# Mutating a minibinder against the type IV secretion protein Rhs

Target, Rhs from Enterobacterales (possibly a single domain): MESENSVRPLTTGEIRLAENIFGSSIEWGKVWVHCESYLPFGLQGKYVGMTPNGEMYFRKETYLKDFSISSNSNQHFFIHEMVDVWQQQHGMWVKTRGLFSWASSYKYTLDENKKLNDYGMEQQAQIIADYFLLKTYGVRGLKNEIGRMAGFQGTLDSSTMPLYRKILPPSIL

Starting binder: DLHASYFPGPSEEELREEREKAREQARMLAQKLRDARRSGSGSEEEIELLEMYFRIAIFNFRHNSRMLEEFQ

This is the structural model for those sequences.
């Protein structure tokens, strides 16, 4: 556990982890990882990650020096915040008054008649982070996080990956 | 502008601590808001910021309360 009030760039491992999902769509050099509260008065809870202005803020209780060498749960948490970075860098947050976005349900059901943008911003981050687990660690990787980090609802079978691919934009690999 | 994610790792005891912290923050922010309005010295911008922080504290309290209900 680190003391707070530190900032660092993404590690090489973290970039590789996120690159497998986001490809070249993120400007890595603009991304900073803080171990500190973004909000004053201790308003960022100990187990809350935030990504204001495309920079990540983790409290010391969840911060890691390198998320790429961590558990699937921690990698999911990191990729979720990287979705927030991706959304910010592409202007997607302008449509959402993000102050209360973390109040929304993070659970979702994949619907072949929807695209990613048809889901709420928190749901979009969960969709991509769950997809990351499925792509990187297979069915077991995602299944083990259902009821924990993952927001996926429905039957997890061989049709699931094609359904993610239909919903996700081409820029998400 | 603010997006957040939650790490679902805290124990029941840790959630209770976070809930109580949020309650205390809400009380403190409510007092700051009353003082700024009463004194007339608080700018409109300062009051809007305090209102925003107060709503965040209330949301944090409600969120932790909901998580505790699911833990039960």
């Amino acid at each position: 556990m680190e003391s707070e009030n530190s900032v660092r760039p993404l590690t090489t491992g973290e970039i590789r982890l996120a690159e497998n999902i986001f490809g070249s769509s993120i400007e890595w050099g603009k991304v900073w990882v803080h171990c500190e509260s973004y909000l004053p008065f201790g308003l960022q809870g100990k187990y809350v990650g935030m990504t204001p202005n495309g920079e990540m803020y983790f409290r010391k209780e969840t911060y890691l020096k390198d998320f790429s060498i961590s558990s699937n749960s921690n990698q999911h948490f990191f990729i979720h915040e990287m979705v927030d970075v991706w959304q910010q860098q592409h202007g997607m947050w302008v449509k959402t008054r993000g102050l209360f976005s973390w109040a929304s349900s993070y659970k979702y059901t994949l619907d072949e008649n929807k695209k990613l943008n048809d889901y709420g911003m928190e749901q979009q981050a969960q969709i991509i982070a769950d997809y990351f687990l499925l792509k990187t660690y297979g069915v077991r990787g995602l299944k083990n996080e259902i009821g924990r980090m993952a927001g996926f609802q429905g039957t997890l079978d061989s049709s699931t990956m094609p359904l993610y691919r239909k919903i996700l934009p081409p820029s998400i690999l | 502008d603010l997006h957040a994610s939650y790490f679902p790792g805290p124990s029941e005891e840790e959630l209770r601590e976070e809930r109580e912290k949020a309650r205390e923050q809400a009380r403190m922010l409510a007092q700051k808001l009353r003082d700024a309005r009463r004194s007339g010295s608080g700018s409109e911008e300062e009051i809007e910021l305090l209102e925003m922080y107060f709503r965040i504290a209330i949301f944090n309290f409600r969120h932790n309360s909901r998580m505790l209900e699911e833990f039960q």

All structures and binding effects described here are computed predictions, not measurements.

## Mutant 1

Were the binder to carry S5P+E18H+F59I, how would it fare against the starting design?

Result: Far worse, by prediction, with no reliable bound structure. Originally, the binder's strand residue S5 pairs backbones with target G49 and hydrogen-bonds to target E81, while its helices touch target K46 and Y47 through E18, and W102 and A103 through F59. Proline lacks a backbone NH and could disrupt strand pairing, though no mutation is isolated. The start remains the working design.

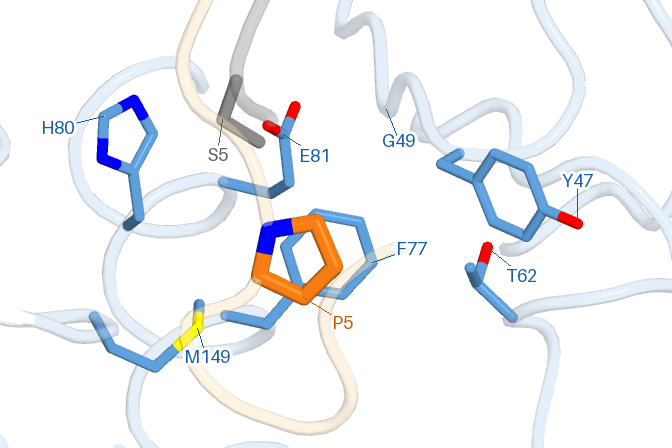
S5P laid onto the starting pose near target G49, H80 and E81, with the old side chain gray, the new one orange and target residues blue. The close-ups each come from a single predicted structure, whose polar contacts are dashed; a bond that most other predictions lack is treated as absent in the text.

## Mutant 2

Is H3R+G9W+E14Q+F59N likely to make the binder stickier?

Result: Yes, it is predicted to be stickier. Where binder H3 only rested against target D84, the longer, positive R3 forms a salt bridge and reaches target Q87, W93 and M121. Binder loop residue W9 adds a contact with target R148 that glycine lacked. Q14 keeps its hydrogen bond to target Y47, and N59 still touches target W102. The credit cannot be divided, and all four mutations enter the working design.

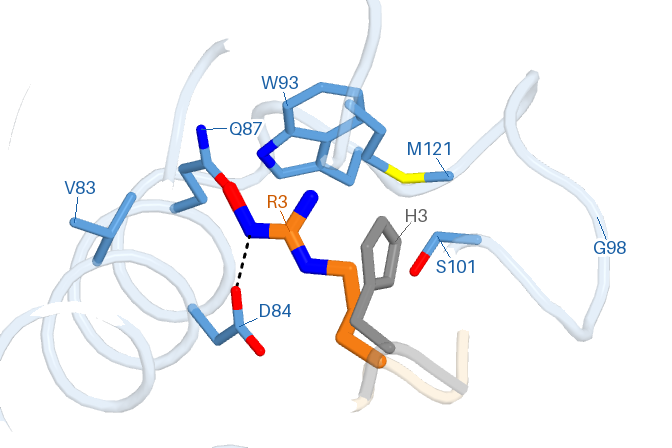
H3R near target D84, Q87, W93 and M121.

## Mutant 3

What would you expect E18H+I56S+H63E to do to binding strength?

Result: Probably weaken it greatly, as the prediction finds no dependable placement. The working design, which is kept, sets second-helix I56 against target L39, L43 and L99, a greasy patch poorly suited to small, polar serine. Binder H63 only grazed target W102. E18H appears in both collapses so far, but never alone.

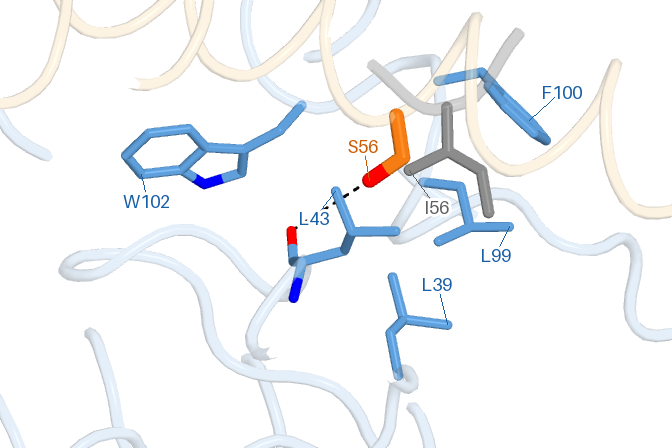
I56S near target L39, L43 and L99.

## Mutant 4

Would L2I+Y6F+M52F+R62E be preferred over the working design for engaging the target?

Result: No; neither is predicted to bind better, so nothing is adopted. On the binder's strand, I2 retains target Y38 and M50 and trades L99 for F100, an exchange of hydrophobic partners. F6 gives up tyrosine's close contacts with target V48, W102 and Y106 at no evident net cost. Binder positions 52 and 62 have little or no target contact either way.

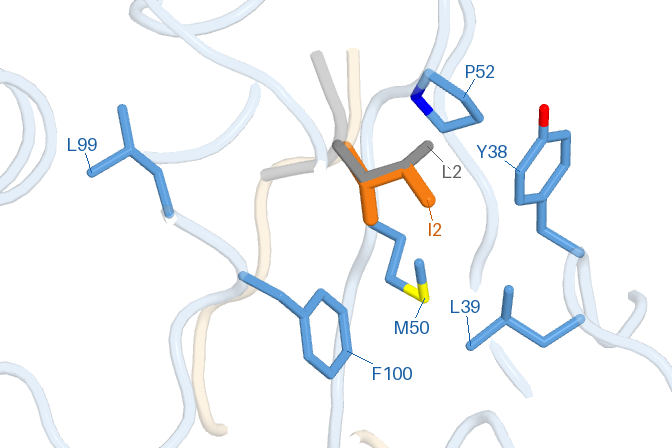
L2I near target Y38, M50, L99 and F100.

## Mutant 5

Tighter or looser binding after Y6F+Q14M+E18I?

Result: Much looser in the prediction, with no trustworthy complex. In the working design, which stays, first-helix Q14 hydrogen-bonds to target Y47, and E18 to the backbone of target K46. Neither replacement side chain can do the same. Since mutant 4 tolerated Y6F, suspicion leans toward the helix mutations, without separating them.

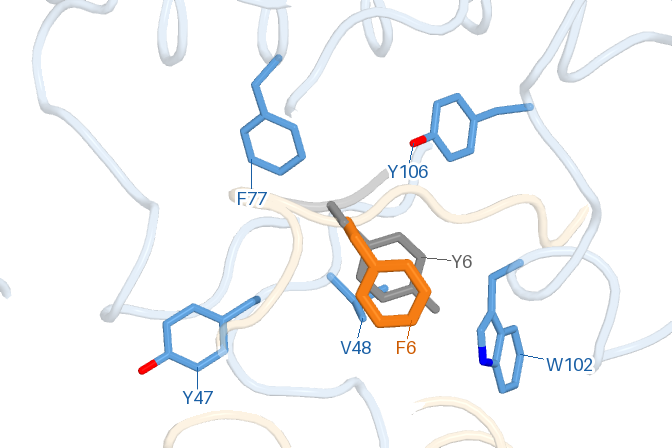
Y6F near target V48, W102 and Y106.

## Mutant 6

Suppose D1V+Y6H+L29F+N59Y were introduced. What would happen to binding?

Result: Little change is predicted, and the working design stands. At the binder's tip, V1 settles against target W93 and T96, where aspartate made only glancing contacts, while H6 loses tyrosine's snug fit. F29 and Y59 keep their predecessors' target partners, F41 and L43 for the former and W102 for the latter. Gains and losses may cancel.

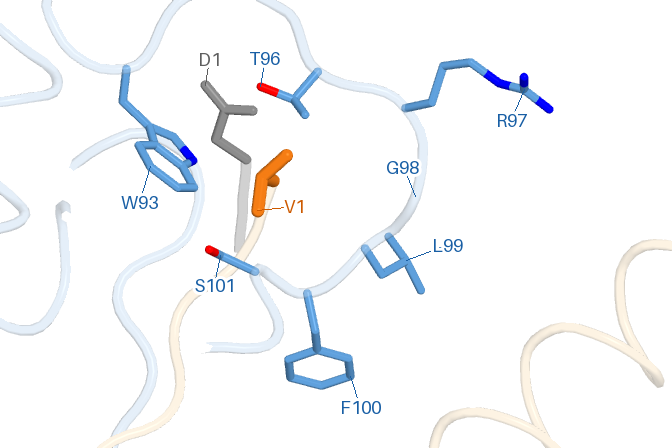
D1V near target W93 and T96.

## Mutant 7

Were the binder to carry I56A+H63F, how would it compare with the working design?

Result: It is predicted to bind less well and is dropped. Binder F63 gains contact with target V48 and W102, but A56 largely withdraws from the target's leucine patch. Elsewhere, binder R3 loses its salt bridge to target D84. Together with mutant 3, this suggests that position 56 needs hydrophobic bulk.

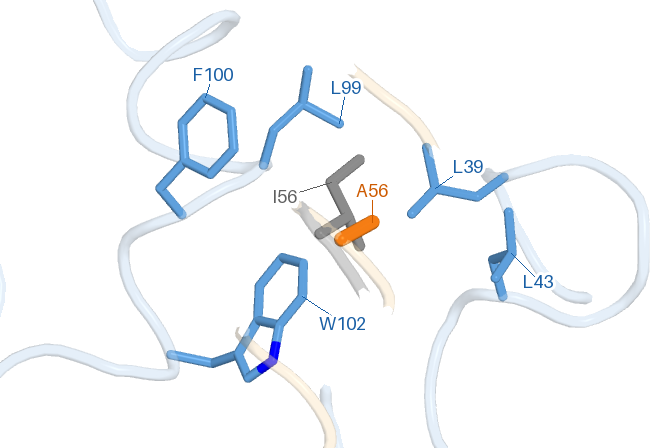
I56A near target L39, L43 and L99.

## Mutant 8

Is D1Q+F7L+E18M likely to make the binder stickier?

Result: Yes, the prediction is for stickier binding, and this becomes the working design. Binder L7 keeps the backbone bond to target Y47 and the contact with F77, while M18 lies against Y47 without glutamate's bond to K46. That bond is thus dispensable, and its loss cannot by itself explain the earlier collapses. Q1 touches the target only lightly, but neighboring L2 gains contact with target F100 and a backbone bond to S101. Better strand pairing may contribute, though no single mutation can be credited.

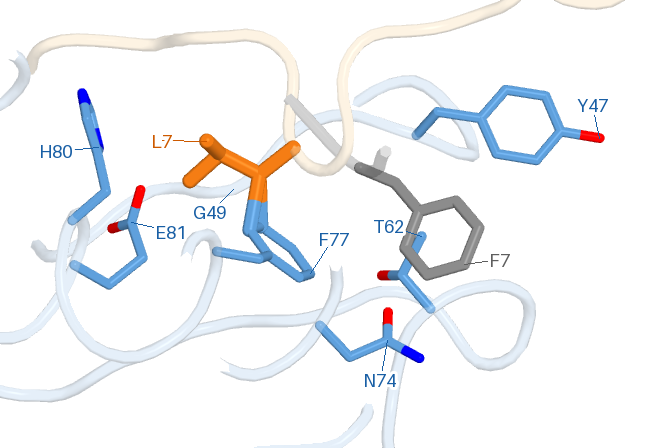
F7L near target Y47, T62 and F77.

## Mutant 9

What effect on binding strength would you expect from P10I+R62Q?

Result: It is predicted to strengthen binding, and both mutations carry forward. Binder loop residue P10 has no steady partner in the preceding design, whereas I10 lays a branched hydrocarbon against target Y47. Binder L7 and E17 also gain contact with that tyrosine. Position 62 stays clear of the interface, making fuller coverage of Y47 the likelier explanation.

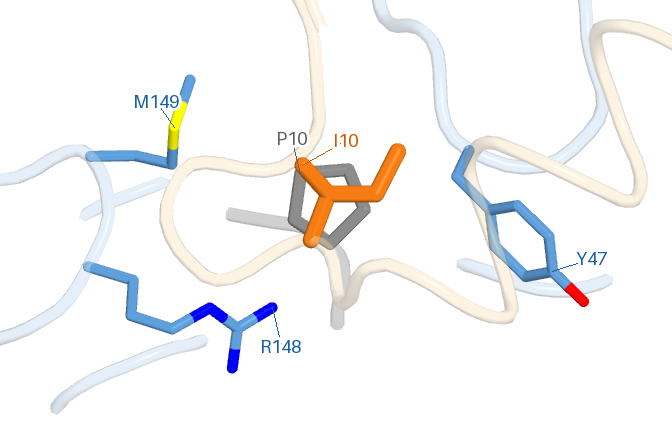
P10I near target Y47, R148 and M149.

## Mutant 10

Would Q14G+L50G+M52F be preferred over the working design?

Result: No, the working design is predicted to bind far better and is retained. The mutant cannot be placed reliably. Beforehand, binder Q14 leans on target Y47, while L50 and M52 merely brush target F41 and L99. Glycine removes these side chains at 14 and 50 and tends to destabilize helices, so the binder's own fold may suffer.

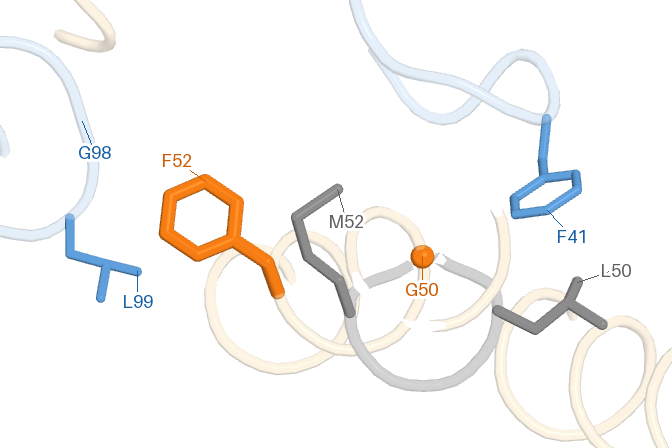
M52F and L50G near target F41, G98 and L99.

## Mutant 11

Tighter or looser after E12K+L50M+N59L?

Result: Neither, by prediction, so the working design is unchanged. The charge reversal at binder position 12 lies away from the target, and M50 loses only a faint touch on target F41. L59 skims target F100 and W102 just as asparagine did. Such peripheral positions seem to accommodate these substitutions.

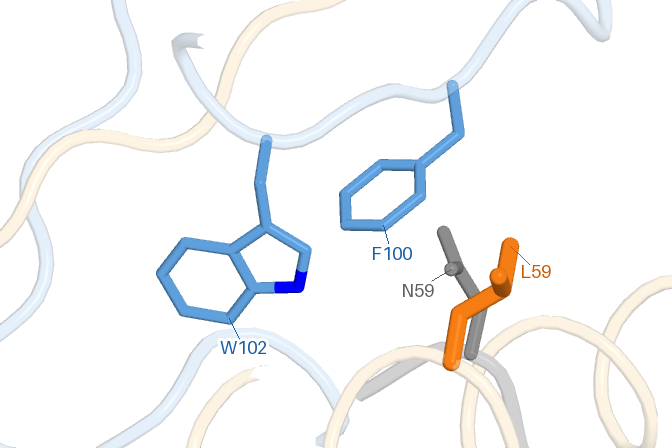
N59L near target F100 and W102.

## Mutant 12

Suppose R3M+I56M were introduced. How would binding respond?

Result: Hardly any change is predicted, and neither mutation is kept. Binder M3 forfeits arginine's salt bridges to target D84 and E122, touching S101 and A103 instead. Binder M56 extends isoleucine's contact with target L43 and F100 to include L39 and L99. Broader hydrophobic contact may offset the lost charge pairing, or both effects may be small.

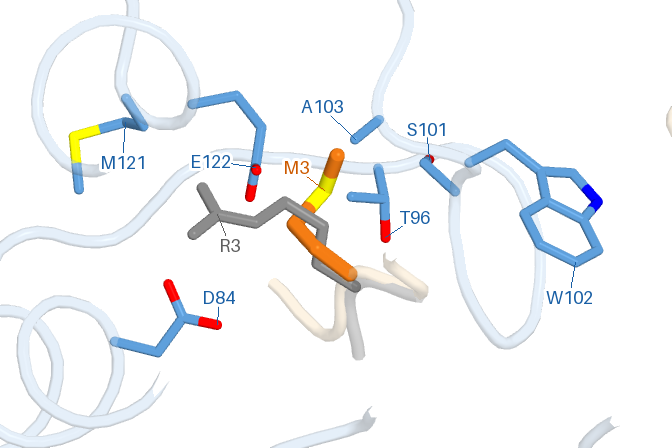
R3M near target D84, S101, A103 and E122.

## Mutant 13

Were the binder to carry Y6F+L7S, how would it fare against the working design?

Result: Far worse, according to the prediction, and it is discarded. The local contacts do not explain this: binder F6 still meets target W102, and S7 keeps leucine's partners, target Y47, T62 and F77. Farther away, binder E17 loses hold of target Y47. With Y6F tolerated in mutant 4, a plausible inference is that serine fills the site at position 7 poorly.

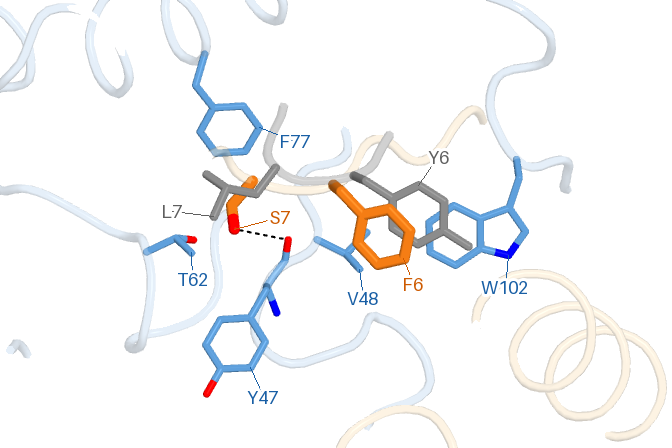
L7S and Y6F near target Y47, T62, F77 and W102.

## Mutant 14

Is A4V+W9S+N59M likely to make the binder stickier?

Result: No, predicted binding is about the same, and the working design stays. Binder V4 reaches target V48 but loses alanine's backbone bond to A103. S9 exchanges tryptophan's contacts with target S73, H76 and E145 for R148 and M149, and M59 moves against target F100. Any individual gain may be masked by the accompanying mutations.

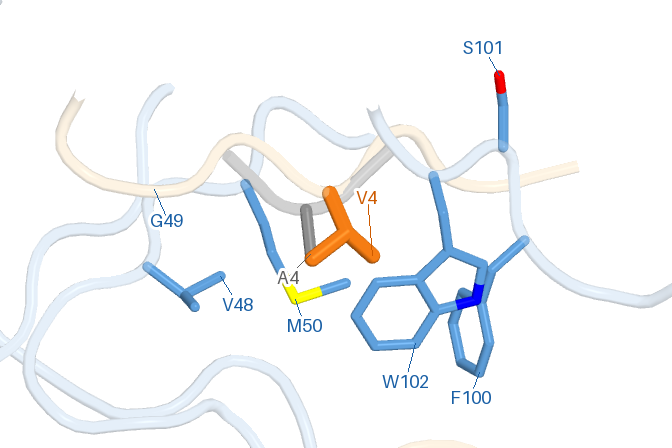
A4V near target V48, F100 and W102.

## Mutant 15

What would you expect A4L to do to binding strength?

Result: The prediction is stronger binding, and A4L joins the working design. Binder L4 preserves alanine's contacts with target F100 and W102 and its backbone bonds to S101 and A103, while adding V48 and M50. As the only mutation, it earns the credit. Leucine appears to fill a hydrophobic pocket while sustaining strand pairing, which valine did less completely.

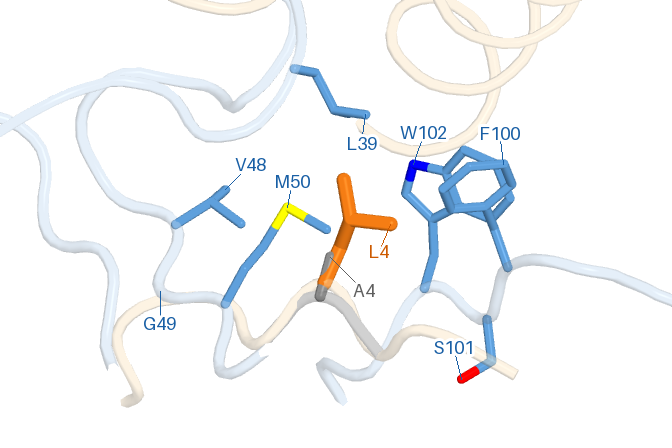
A4L near target V48, M50, F100 and W102.

## Mutant 16

Would L7A+I10D+Q25D be preferred over the working design?

Result: No, its predicted binding is far weaker, so it is set aside. Binder A7 keeps leucine's partners but offers less hydrophobic surface, and D10 leaves target Y47. First-helix D25 loses glutamine's hydrogen bonds to the backbone of target F41 and G42, plausibly because aspartate is shorter and lacks a side-chain donor. Any of the three could contribute.

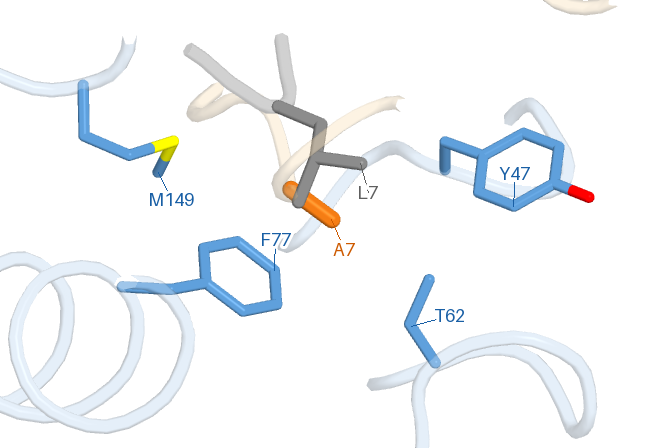
L7A near target Y47, T62 and F77.

## Mutant 17

Tighter or looser after Q1M?

Result: Looser in the prediction, so Q1 stays. Binder Q1 now hydrogen-bonds to target T96 and the backbone of G98, and touches F100. Methionine keeps only a nonpolar contact with T96. The amide probably anchors the binder's tip in this design, although valine was tolerated in mutant 6, before glutamine had established those bonds.

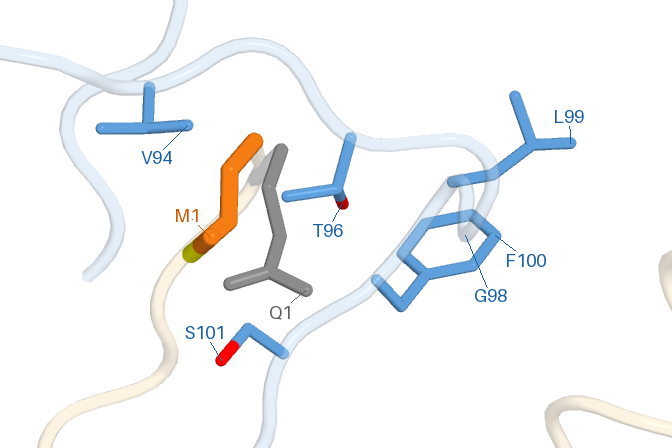
Q1M near target T96, G98 and F100.

## What the predictions favor

The best design is mutant 15, predicted to bind far better than the start, with a confidently modelled interface. It carries D1Q+H3R+A4L+F7L+G9W+P10I+E14Q+E18M+F59N+R62Q.

Final sequence: QLRLSYLPWISEEQLREMREKAREQARMLAQKLRDARRSGSGSEEEIELLEMYFRIAINNFQHNSRMLEEFQ

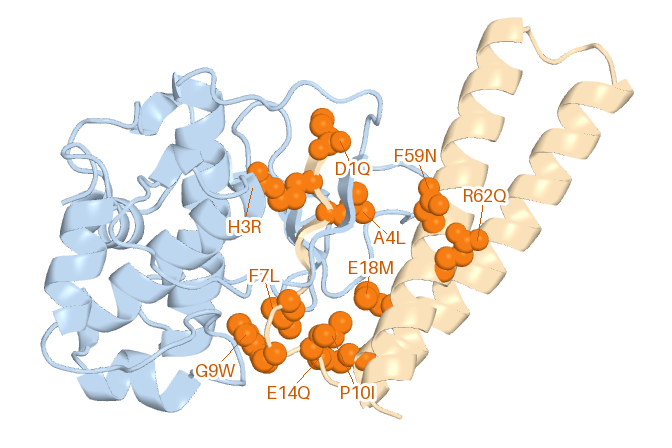
The final complex, with the target pale blue, the binder pale orange and side chains that differ from the start as orange spheres.

The predictions favor a binder strand that pairs with target Y47 and G49 on one side and L99, S101 and A103 on the other. The best-supported side chains are leucine at binder position 4, filling the pocket formed by target V48, M50, F100 and W102, and glutamine at position 1, bonding to target T96 and G98. Binder R3 complements target D84, although methionine is tolerated there alongside I56M.

Beyond the strand, the predictions favor a sizeable hydrophobic residue at binder position 7 against target F77, with I10 and M18 covering target Y47. The target's L39, F41 and L43 patch suits nonpolar bulk, supplied by binder L29, Y53 and isoleucine or methionine at 56, while binder Q25 donates hydrogen bonds to the neighboring target backbone. Binder positions 12, 59 and 62 appear permissive.

The changes to avoid, mostly inferred from combined mutations, are proline in the strand, glycine in the helices, small residues at 7 or 56, aspartate at 10 or 25, and histidine or isoleucine at 18.